The target was a Rhodobacterales protein annotated as NADH dehydrogenase subunit E, and the sequence used may represent one domain of it. The site was a largely helical surface that combined hydrophobic side chains with polar and basic ones.

Target sequence: MIRHLAYPALIALMAAPASAAPITEDPEIKSVMIENMIVTELTSLCPGLAPRTRQVNAQAKSMLARITEKGYGADEVQALQDPAYLAELSRESDAFFAANGVEKRNTEAMCAFGKAQIAARSPLGKLMKNR

The binder was an antibody Fv with this starting sequence: VH: QVQLVQSGAEVKKPGASVKVSCKASGYILPDDEFHWVRQAPGQGLEWMGRIYYIHGRTKYAPRLQDRVTMTRDTSTSTVYMELSSLRSEDTAVYYCARYIALFQSFYWGQGTTVTVSS VL: DVVMTQSPLSLPVTLGQPASISCKSSQSRLDEDTEAQIHWFQQRPGQSPRRLIYKDFSPFSGVPDRFSGSGSGTDFTLKISRVEAEDVGVYYCMQALGDLVTFGQGTRLEIK

Computed backbone of the complex, before any changes:
């Protein structure tokens, strides 16, 4: 009934290492973080846009569940605040706007882009609404 | 690690102005918001306004909008709050608070005591 | 303007016992696209406020598991499952909805 000798062996097996890849190298996590950054850049700059906070929060909860499923803990997740990683996210956001012909310092262009995304019901457009 | 370091305590006379600085460490994201919150002695927290770091756009509490100005200097990672026409009621600890929307997290500075006395 | 009403304003608690702090928003409802964003802050004596981030909302939290939040609509609750001496201080709720940011009056938690 009681299996005392099995506990030490099971404990050793239960100490398996965390995910082999650093969290900052996970492409799905990075994609979600860039998407949220783009939404926030659009909605903070353009008065005619607002985030759909219920949808944004639902996406964040799904990503947190994925982080947990992959075995990342609090220590690993702290790497998402590393300056080098955040600078990389910012460069990819800049590249995204450039690829779409949008100058980020131009409020009219940013507003028009955000409204076009809403009208197209793109993945970004589903996270925003007209105000 | 995110840290906010505010300028030192100030003593001012009624009618003067005060400008408090708040220097942020680490990487500042385009969507970061800097809020200013004050706390009079023995009182609760009062929101004064916010500034969006990358664009410099502001929103002020209606009671203060005629007297408060918030600015930033992106070359030094510093935000500023200036309060003019000071009154004894403006005696408070002034906090800057950084909201990082990407992480839905607030980080607070150490506070700056401003004393307005005749 | 949104008014955030906290209760109780003073909360004496015995060490190791639970504590519960209520926060009620005067905003009576939210549209289908907007979720109320409630933040809880702890201010220990002589210190700056700090954000209480619930474990299930942020993996970046340094907040002990004994802190939890709940609520919906206009009624929100902060719970401490077992009060410790370090929990002494004033607790504030804050709502950011649209352009408005509003703090509750604060709840002073003390060890009796």
């Amino acid at each position: 009934m009681i299996r005392h000798l099995a506990y030490p062996a099971l404990i050793a097996l239960m100490a398996a290492p965390a995910s082999a890849a650093p969290i900052t190298e996970d492409p799905e996590i990075k994609s979600v973080m860039i998407e949220n950054m783009i939404v926030t850049e659009l909605t903070s700059l353009c008065p005619g846009l607002a985030p759909r906070t219920r949808q944004v929060n639902a996406q964040a909860k799904s990503m947190l569940a994925r982080i947990t499923e992959k075995g990342y803990g609090a220590d690993e997740v702290q790497a998402l605040q590393d300056p080098a990683y955040l600078a990389e996210l910012s460069r990819e956001s800049d590249a995204f706007f450039a690829a779409n012909g949008v100058e980020k310092r131009n409020t009219e262009a940013m507003c028009a882009f955000g409204k076009a995304q809403i009208a197209a019901r793109s993945p970004l457009g589903k996270l925003m609404k007209n105000r | 690690q995110v840290q906010l370091v505010q300028s030192g305590a100030e003593v001012k006379k009624p009618g003067a102005s005060v400008k408090v600085s708040c220097k942020a460490s680490g990487y500042i994201l385009p969507d970061d918001e800097f809020h200013w919150v004050r706390q009079a002695p023995g009182q609760g927290l009062e929101w004064m306004g916010r500034i969006y770091y990358i664009h410099g756009r502001t929103k002020y509490a209606p009671r203060l909008q005629d007297r408060v100005t918030m600015t930033r200097d992106t070359s030094t990672s510093t935000v500023y709050m200036e309060l003019s026409s000071l009154r004894s009621e403006d005696t408070a600890v002034y906090y800057c608070a950084r909201y990082i929307a990407l992480f839905q997290s607030f980080y607070w500075g150490q506070g700056t005591t401003v004393t307005v006395s005749s | 303007d949104v008014v955030m009403t906290q209760s109780p304003l003073s909360l004496p608690v015995t060490l190791g016992q639970p504590a519960s702090i209520s926060c009620k928003s005067s905003q009576s409802r939210l549209d289908e696209d907007t979720e109320a964003q409630i933040h809880w802050f702890q201010q220990r004596p002589g210190q700056s406020p700090r954000r209480l981030i619930y474990k299930d909302f942020s993996p970046f939290s340094g907040v002990p598991d004994r802190f939890s939040g709940s609520g919906s609509g206009t009624d929100f609750t902060l719970k401490i499952s077992r009060v410790e001496a370090e929990d002494v201080g004033v607790y504030y709720c804050m709502q950011a909805l649209g352009d408005l940011v509003t703090f509750g009056q604060g709840t002073r938690l003390e060890i009796k």

All structures were computed, and every statement about binding rests on a prediction, with nothing measured. Residues are numbered sequentially along each chain, without an antibody numbering scheme.

Heavy Leu102→Asn + light Glu35→Asn was predicted to impair binding severely relative to the starting design. Heavy Leu102, in CDR-H3, had rested against target Met33 and Asn36, while light Glu35, in CDR-L1, had engaged target Thr53, Arg54 and Asn57. The mutant could not be placed reliably. Lost hydrophobic contact and lost negative charge beside an arginine were both plausible causes.

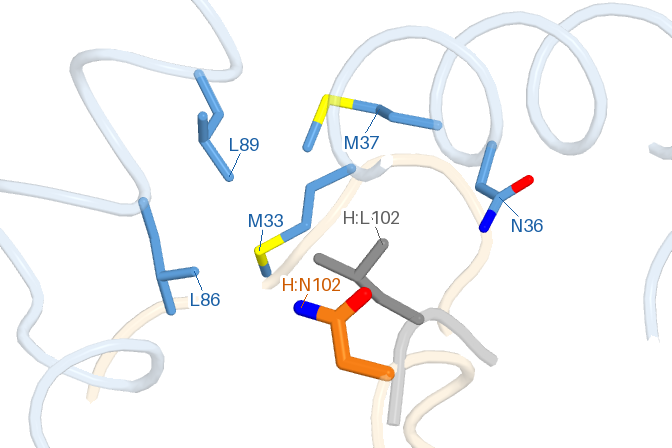
Heavy Leu102→Asn is overlaid on the earlier pose near target Met33 and Asn36, with the old side chain gray, the new one orange and target residues blue. Here and below, any dashes link polar atoms that lie close in one sampled model; the text counts only contacts that most of the models share.

The modelled interaction got weaker with heavy His55→Asp + heavy Leu102→Ile. The aspartate, in CDR-H2, still met target Leu45, and the isoleucine added target Met37 to the leucine's contacts. However, the binder shifted, losing a hydrogen bond from light Glu32 to target Arg54 and bringing light Arg29 near that arginine, where repulsion may have contributed.

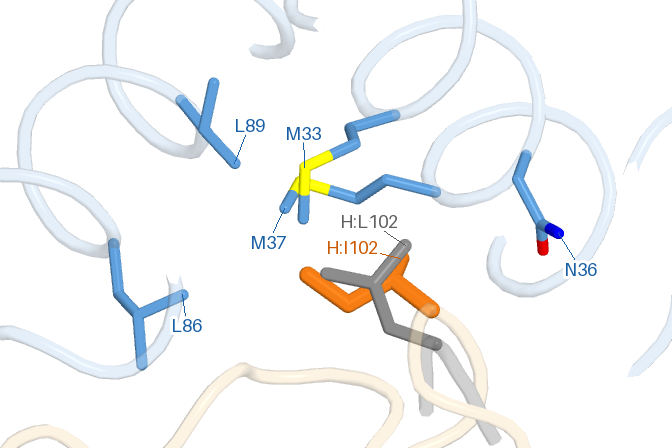
Heavy Leu102→Ile is shown beside target Met33, Asn36 and Met37.

Heavy Asp31→Ser + heavy Ile54→Asn was expected to enhance affinity, and this mutant became the current lead. In CDR-H1, the aspartate had only leaned on target Thr40, whereas the serine also hydrogen-bonded to it. Heavy residue 54, in CDR-H2, made no consistent contact before or after. A small, neutral side chain may have suited the surface near target Glu41, although the two swaps were not separated.

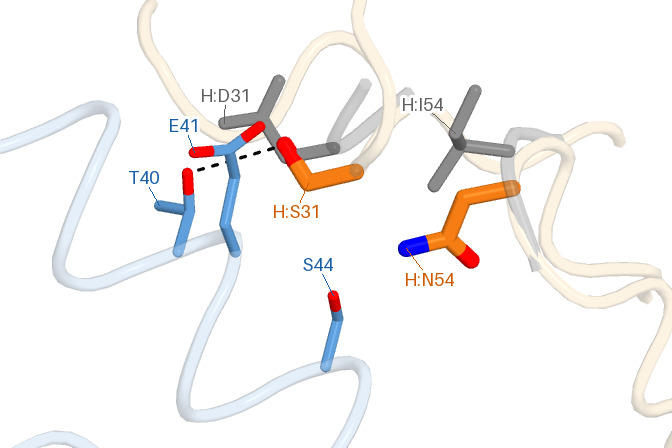
Heavy Asp31→Ser + heavy Ile54→Asn is shown with target Thr40, Glu41 and Ser44.

Heavy Ser31→Tyr was predicted to impair binding relative to the current lead. The ring spread across target Met37, Thr40 and Glu41, but the hydrogen bond to Thr40 disappeared, as did the contact between heavy Ala101 and that threonine. The extra bulk apparently disturbed neighbouring packing.

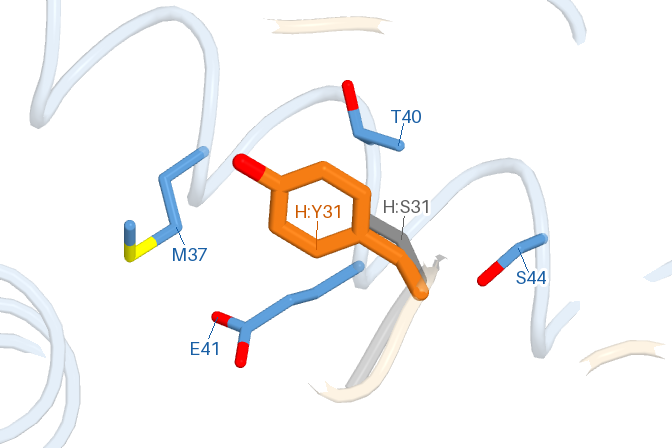
Heavy Ser31→Tyr appears alongside target Met37, Thr40 and Glu41.

Heavy Ser31→His likewise weakened the modelled interaction. Histidine reached the same target residues as tyrosine and also gave up the hydrogen bond, while heavy Pro30 lost touch with target Glu41. Together, the two mutants suggested that rings fitted poorly here.

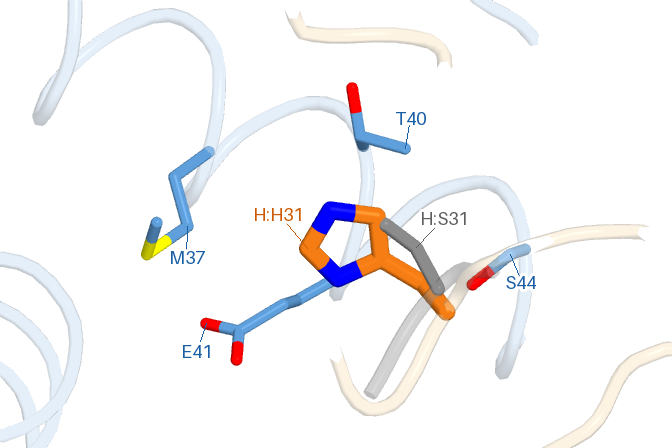
Target Met37, Thr40 and Glu41 are drawn around heavy Ser31→His.

Heavy Phe103→Trp + light Pro59→Gly left predicted binding about the same and was not retained. In CDR-H3, the phenylalanine had lain against target Met33, Gln81 and Leu86; tryptophan exchanged Met33 for Leu80. In CDR-L2, glycine dropped the proline's contacts with target Leu64 and Val77. Light Tyr54 also replaced heavy Gln104 as a hydrogen-bond partner of target Asn57, so gains and losses may have balanced.

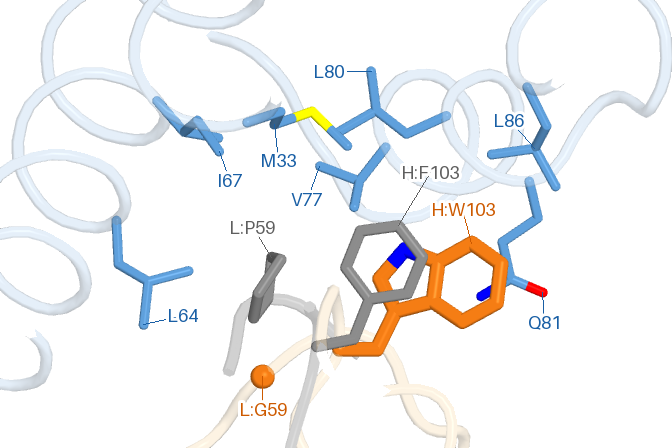
Heavy Phe103→Trp + light Pro59→Gly is shown with target Met33, Leu64, Val77, Leu80, Gln81 and Leu86.

Little change in affinity was expected from heavy Arg57→Ile + light Pro59→Ile, and the current lead stood. Heavy residue 57, in CDR-H2, traded a hydrogen bond to the backbone of target Leu45 for packing against that residue. Light residue 59 moved from target Leu64 and Val77 to Gly73 and Ala74, again suggesting that the proline's contacts were replaceable.

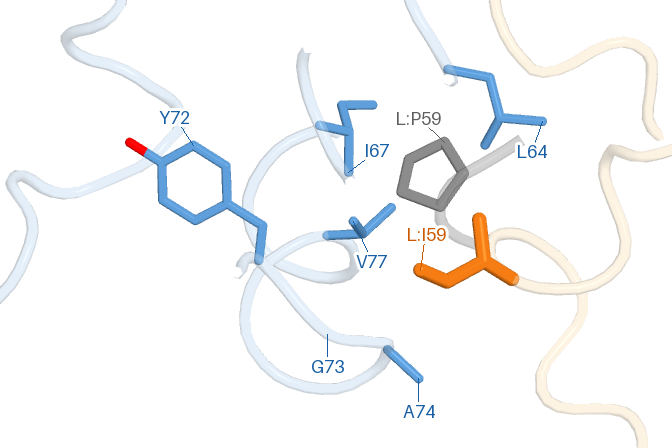
Light Pro59→Ile is shown near target Leu64, Gly73, Ala74 and Val77, with the old binder overlaid on the new pose.

With heavy Phe103→Tyr + light Asp31→Leu, the modelled interaction got much weaker. The swaps added a hydroxyl to a ring that had faced target Met33 and Leu86, and removed a CDR-L1 salt bridge to target Lys129. Burying a hydroxyl can be costly, but no dependable pose emerged to show which swap mattered.

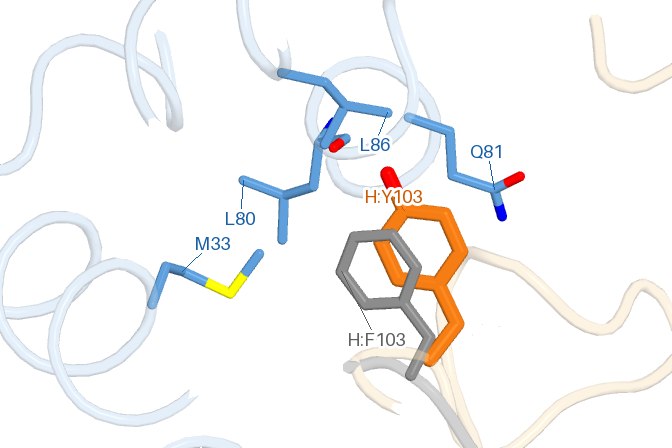
Heavy Phe103→Tyr is superimposed on the earlier pose among target Met33, Leu80, Gln81 and Leu86.

Heavy Phe103→Arg alone was expected to reduce affinity sharply. The arrangement of the complex was again uncertain, so new contacts could not be assigned. A charged side chain was probably a poor match for the largely hydrophobic patch that the phenylalanine had covered.

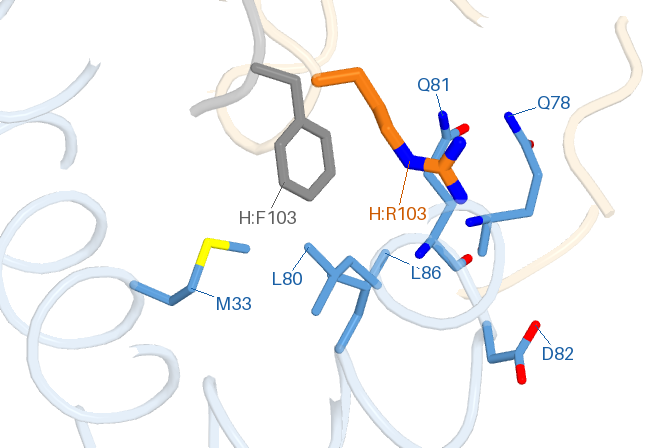
Heavy Phe103→Arg is placed on the earlier pose near target Met33, Leu80, Gln81 and Leu86.

Heavy Phe103→Gly + light Glu32→Ala was predicted to impair binding greatly. The binder adopted a different pose, in which the glycine only grazed target Asn57. Light residue 32 lost its backbone hydrogen bond to target Arg54 and lay against Lys129 instead. Removing the ring may have released an anchor, though the light-chain swap could have contributed.

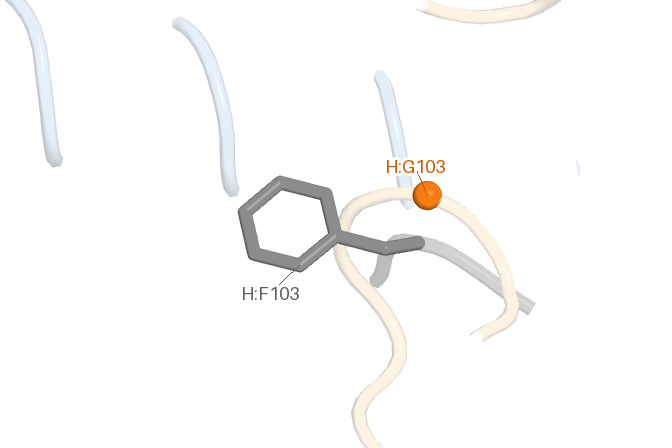
Heavy Phe103→Gly is shown with the old binder overlaid on the new pose and no target residue near enough to draw.

Heavy Ser31→Arg + heavy Phe103→Val made the modelled interaction far weaker. Arginine touched target Thr40 without the serine's hydrogen bond, and valine reached target Gln81 but neither Met33 nor Leu86. Light Arg29 also approached the like-charged target Arg54. One new side chain may have been too long and the other too short.

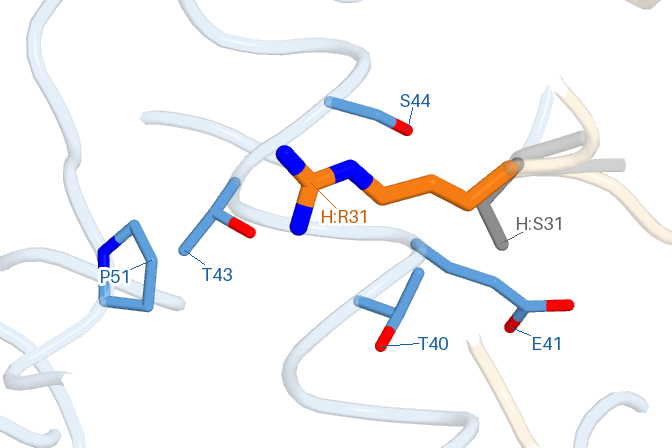
Heavy Ser31→Arg is drawn with target Thr40, Glu41 and Ser44.

Light Asp31→Ser was predicted to improve binding and was carried into the current lead. The aspartate's salt bridge to target Lys129 vanished, and serine formed no lasting contact in its place. Heavy Phe103 also lost target Met33, and light Glu35 lost a hydrogen bond to target Thr53. These contacts did not explain the gain.

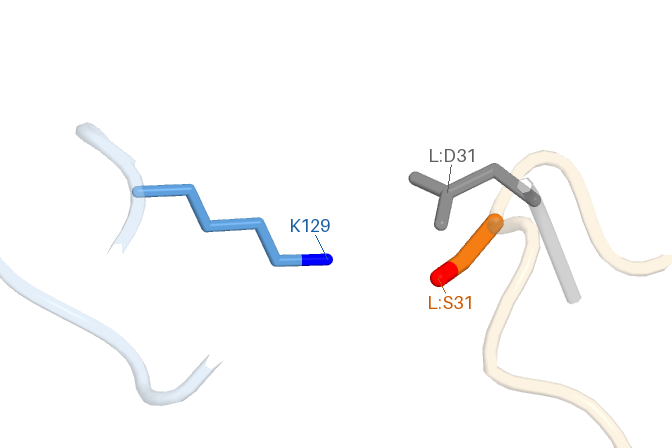
Light Asp31→Ser is shown beside target Lys129.

Against this updated lead, heavy Arg57→Tyr was expected to reduce affinity. Arginine had hydrogen-bonded to the backbone of target Leu45, whereas tyrosine found no stable partner. Since isoleucine had touched Leu45 in a tolerated mutant, keeping some contact here may have mattered more than keeping the charge.

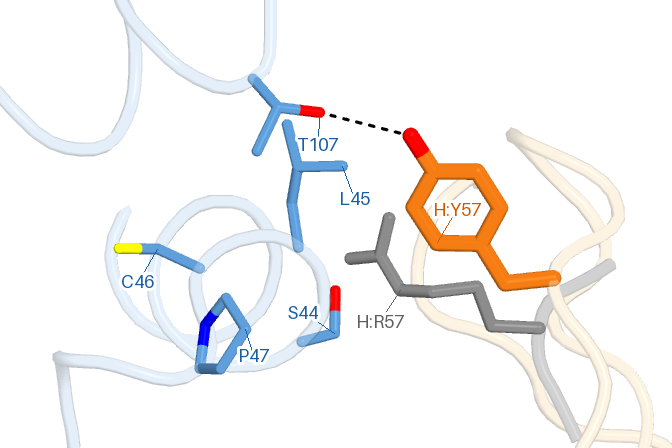
Heavy Arg57→Tyr appears with target Ser44, Leu45 and Pro47.

The modelled interaction was essentially unchanged by heavy Ser31→Ala + light Phe60→Leu, and neither swap was kept. Alanine stayed against target Thr40 without a hydrogen bond. In CDR-L2, leucine retained target Val77 but lost Leu80 and Gln81, while heavy Phe103 regained target Met33. The result suggested that small size counted for more than the hydroxyl at heavy position 31.

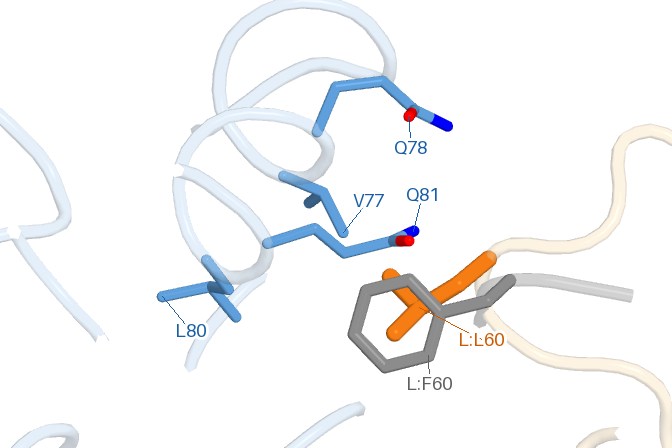
Light Phe60→Leu is shown near target Val77, Leu80 and Gln81.

A large reduction in affinity was expected for heavy Phe103→Thr. Threonine remained in contact with target Gln81 but no longer reached Leu86, much as valine had done. Made alone, this swap supported the inference that the patch needed a large hydrophobic side chain.

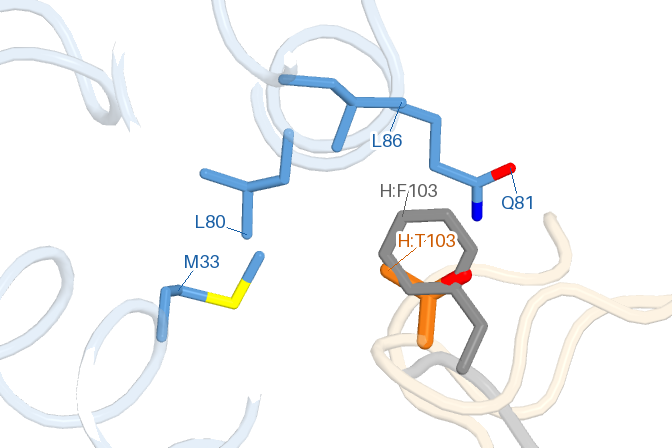
Target Met33, Leu80, Gln81 and Leu86 are drawn around heavy Phe103→Thr.

The modelled interaction got stronger with heavy His55→Ser + heavy Gln104→Phe, which became the current lead. Histidine had hydrogen-bonded to the backbone of target Ser44 and rested on Leu45, whereas serine only brushed them. In CDR-H3, phenylalanine exchanged the glutamine's hydrogen bond to target Asn57 for packing against Val56 and Ala60. Heavy Phe103 picked up target Met33 and Leu80, while light Phe60 let go of target Val77 and Leu80. Added hydrophobic contact from CDR-H3 was a plausible cause, but neither swap was tested alone.

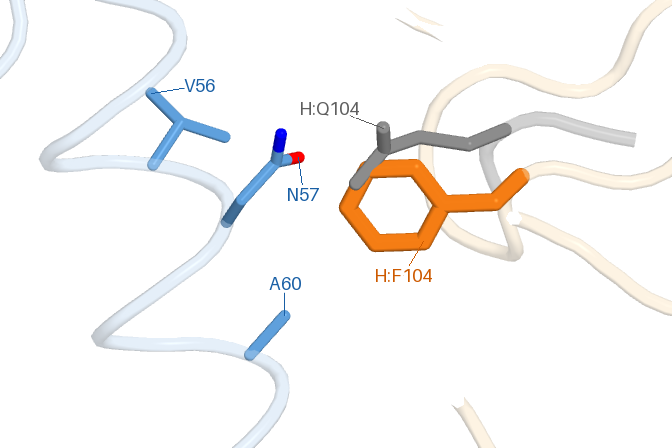
Heavy Gln104→Phe is shown with target Val56, Asn57 and Ala60.

This last mutant was the best overall and was predicted to bind far better than the starting design, with a confidently modelled interface. It carried heavy Asp31→Ser + heavy Ile54→Asn + heavy His55→Ser + heavy Gln104→Phe + light Asp31→Ser.

Final sequence: VH: QVQLVQSGAEVKKPGASVKVSCKASGYILPSDEFHWVRQAPGQGLEWMGRIYYNSGRTKYAPRLQDRVTMTRDTSTSTVYMELSSLRSEDTAVYYCARYIALFFSFYWGQGTTVTVSS VL: DVVMTQSPLSLPVTLGQPASISCKSSQSRLSEDTEAQIHWFQQRPGQSPRRLIYKDFSPFSGVPDRFSGSGSGTDFTLKISRVEAEDVGVYYCMQALGDLVTFGQGTRLEIK

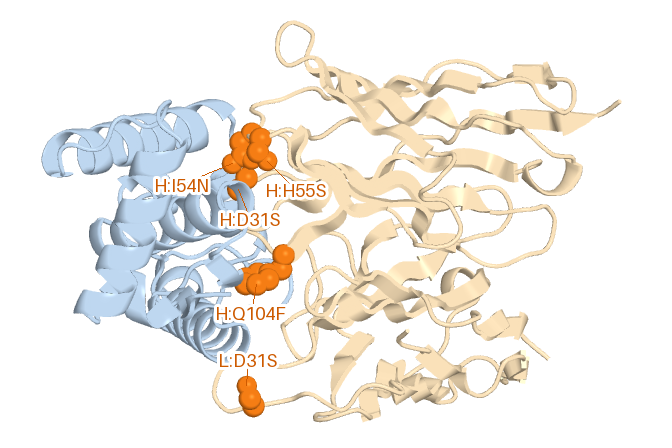
The final complex is shown with the target pale blue, the binder pale orange and side chains that differ from the start as orange spheres.

Overall, the predictions favored a hydrophobic CDR-H3, with heavy Leu102 on target Met33, Asn36 and Met37, heavy Phe103 on target Met33, Leu80, Gln81 and Leu86, and heavy Phe104 on target Val56 and Ala60. The evidence was clearest at heavy position 103, where only tryptophan appeared in a tolerated replacement. They also favored serine or alanine at heavy position 31, against target Thr40, and a heavy residue 57 able to reach the stretch around target Ser44 and Leu45. In the best design, light Asp33 and Glu35 formed salt bridges with the basic patch of target Arg52, Arg54 and Lys129, yet serine was preferred over aspartate at light position 31. The models argued against small or charged residues at heavy position 103, bulky ones at heavy position 31, and tyrosine at heavy position 57.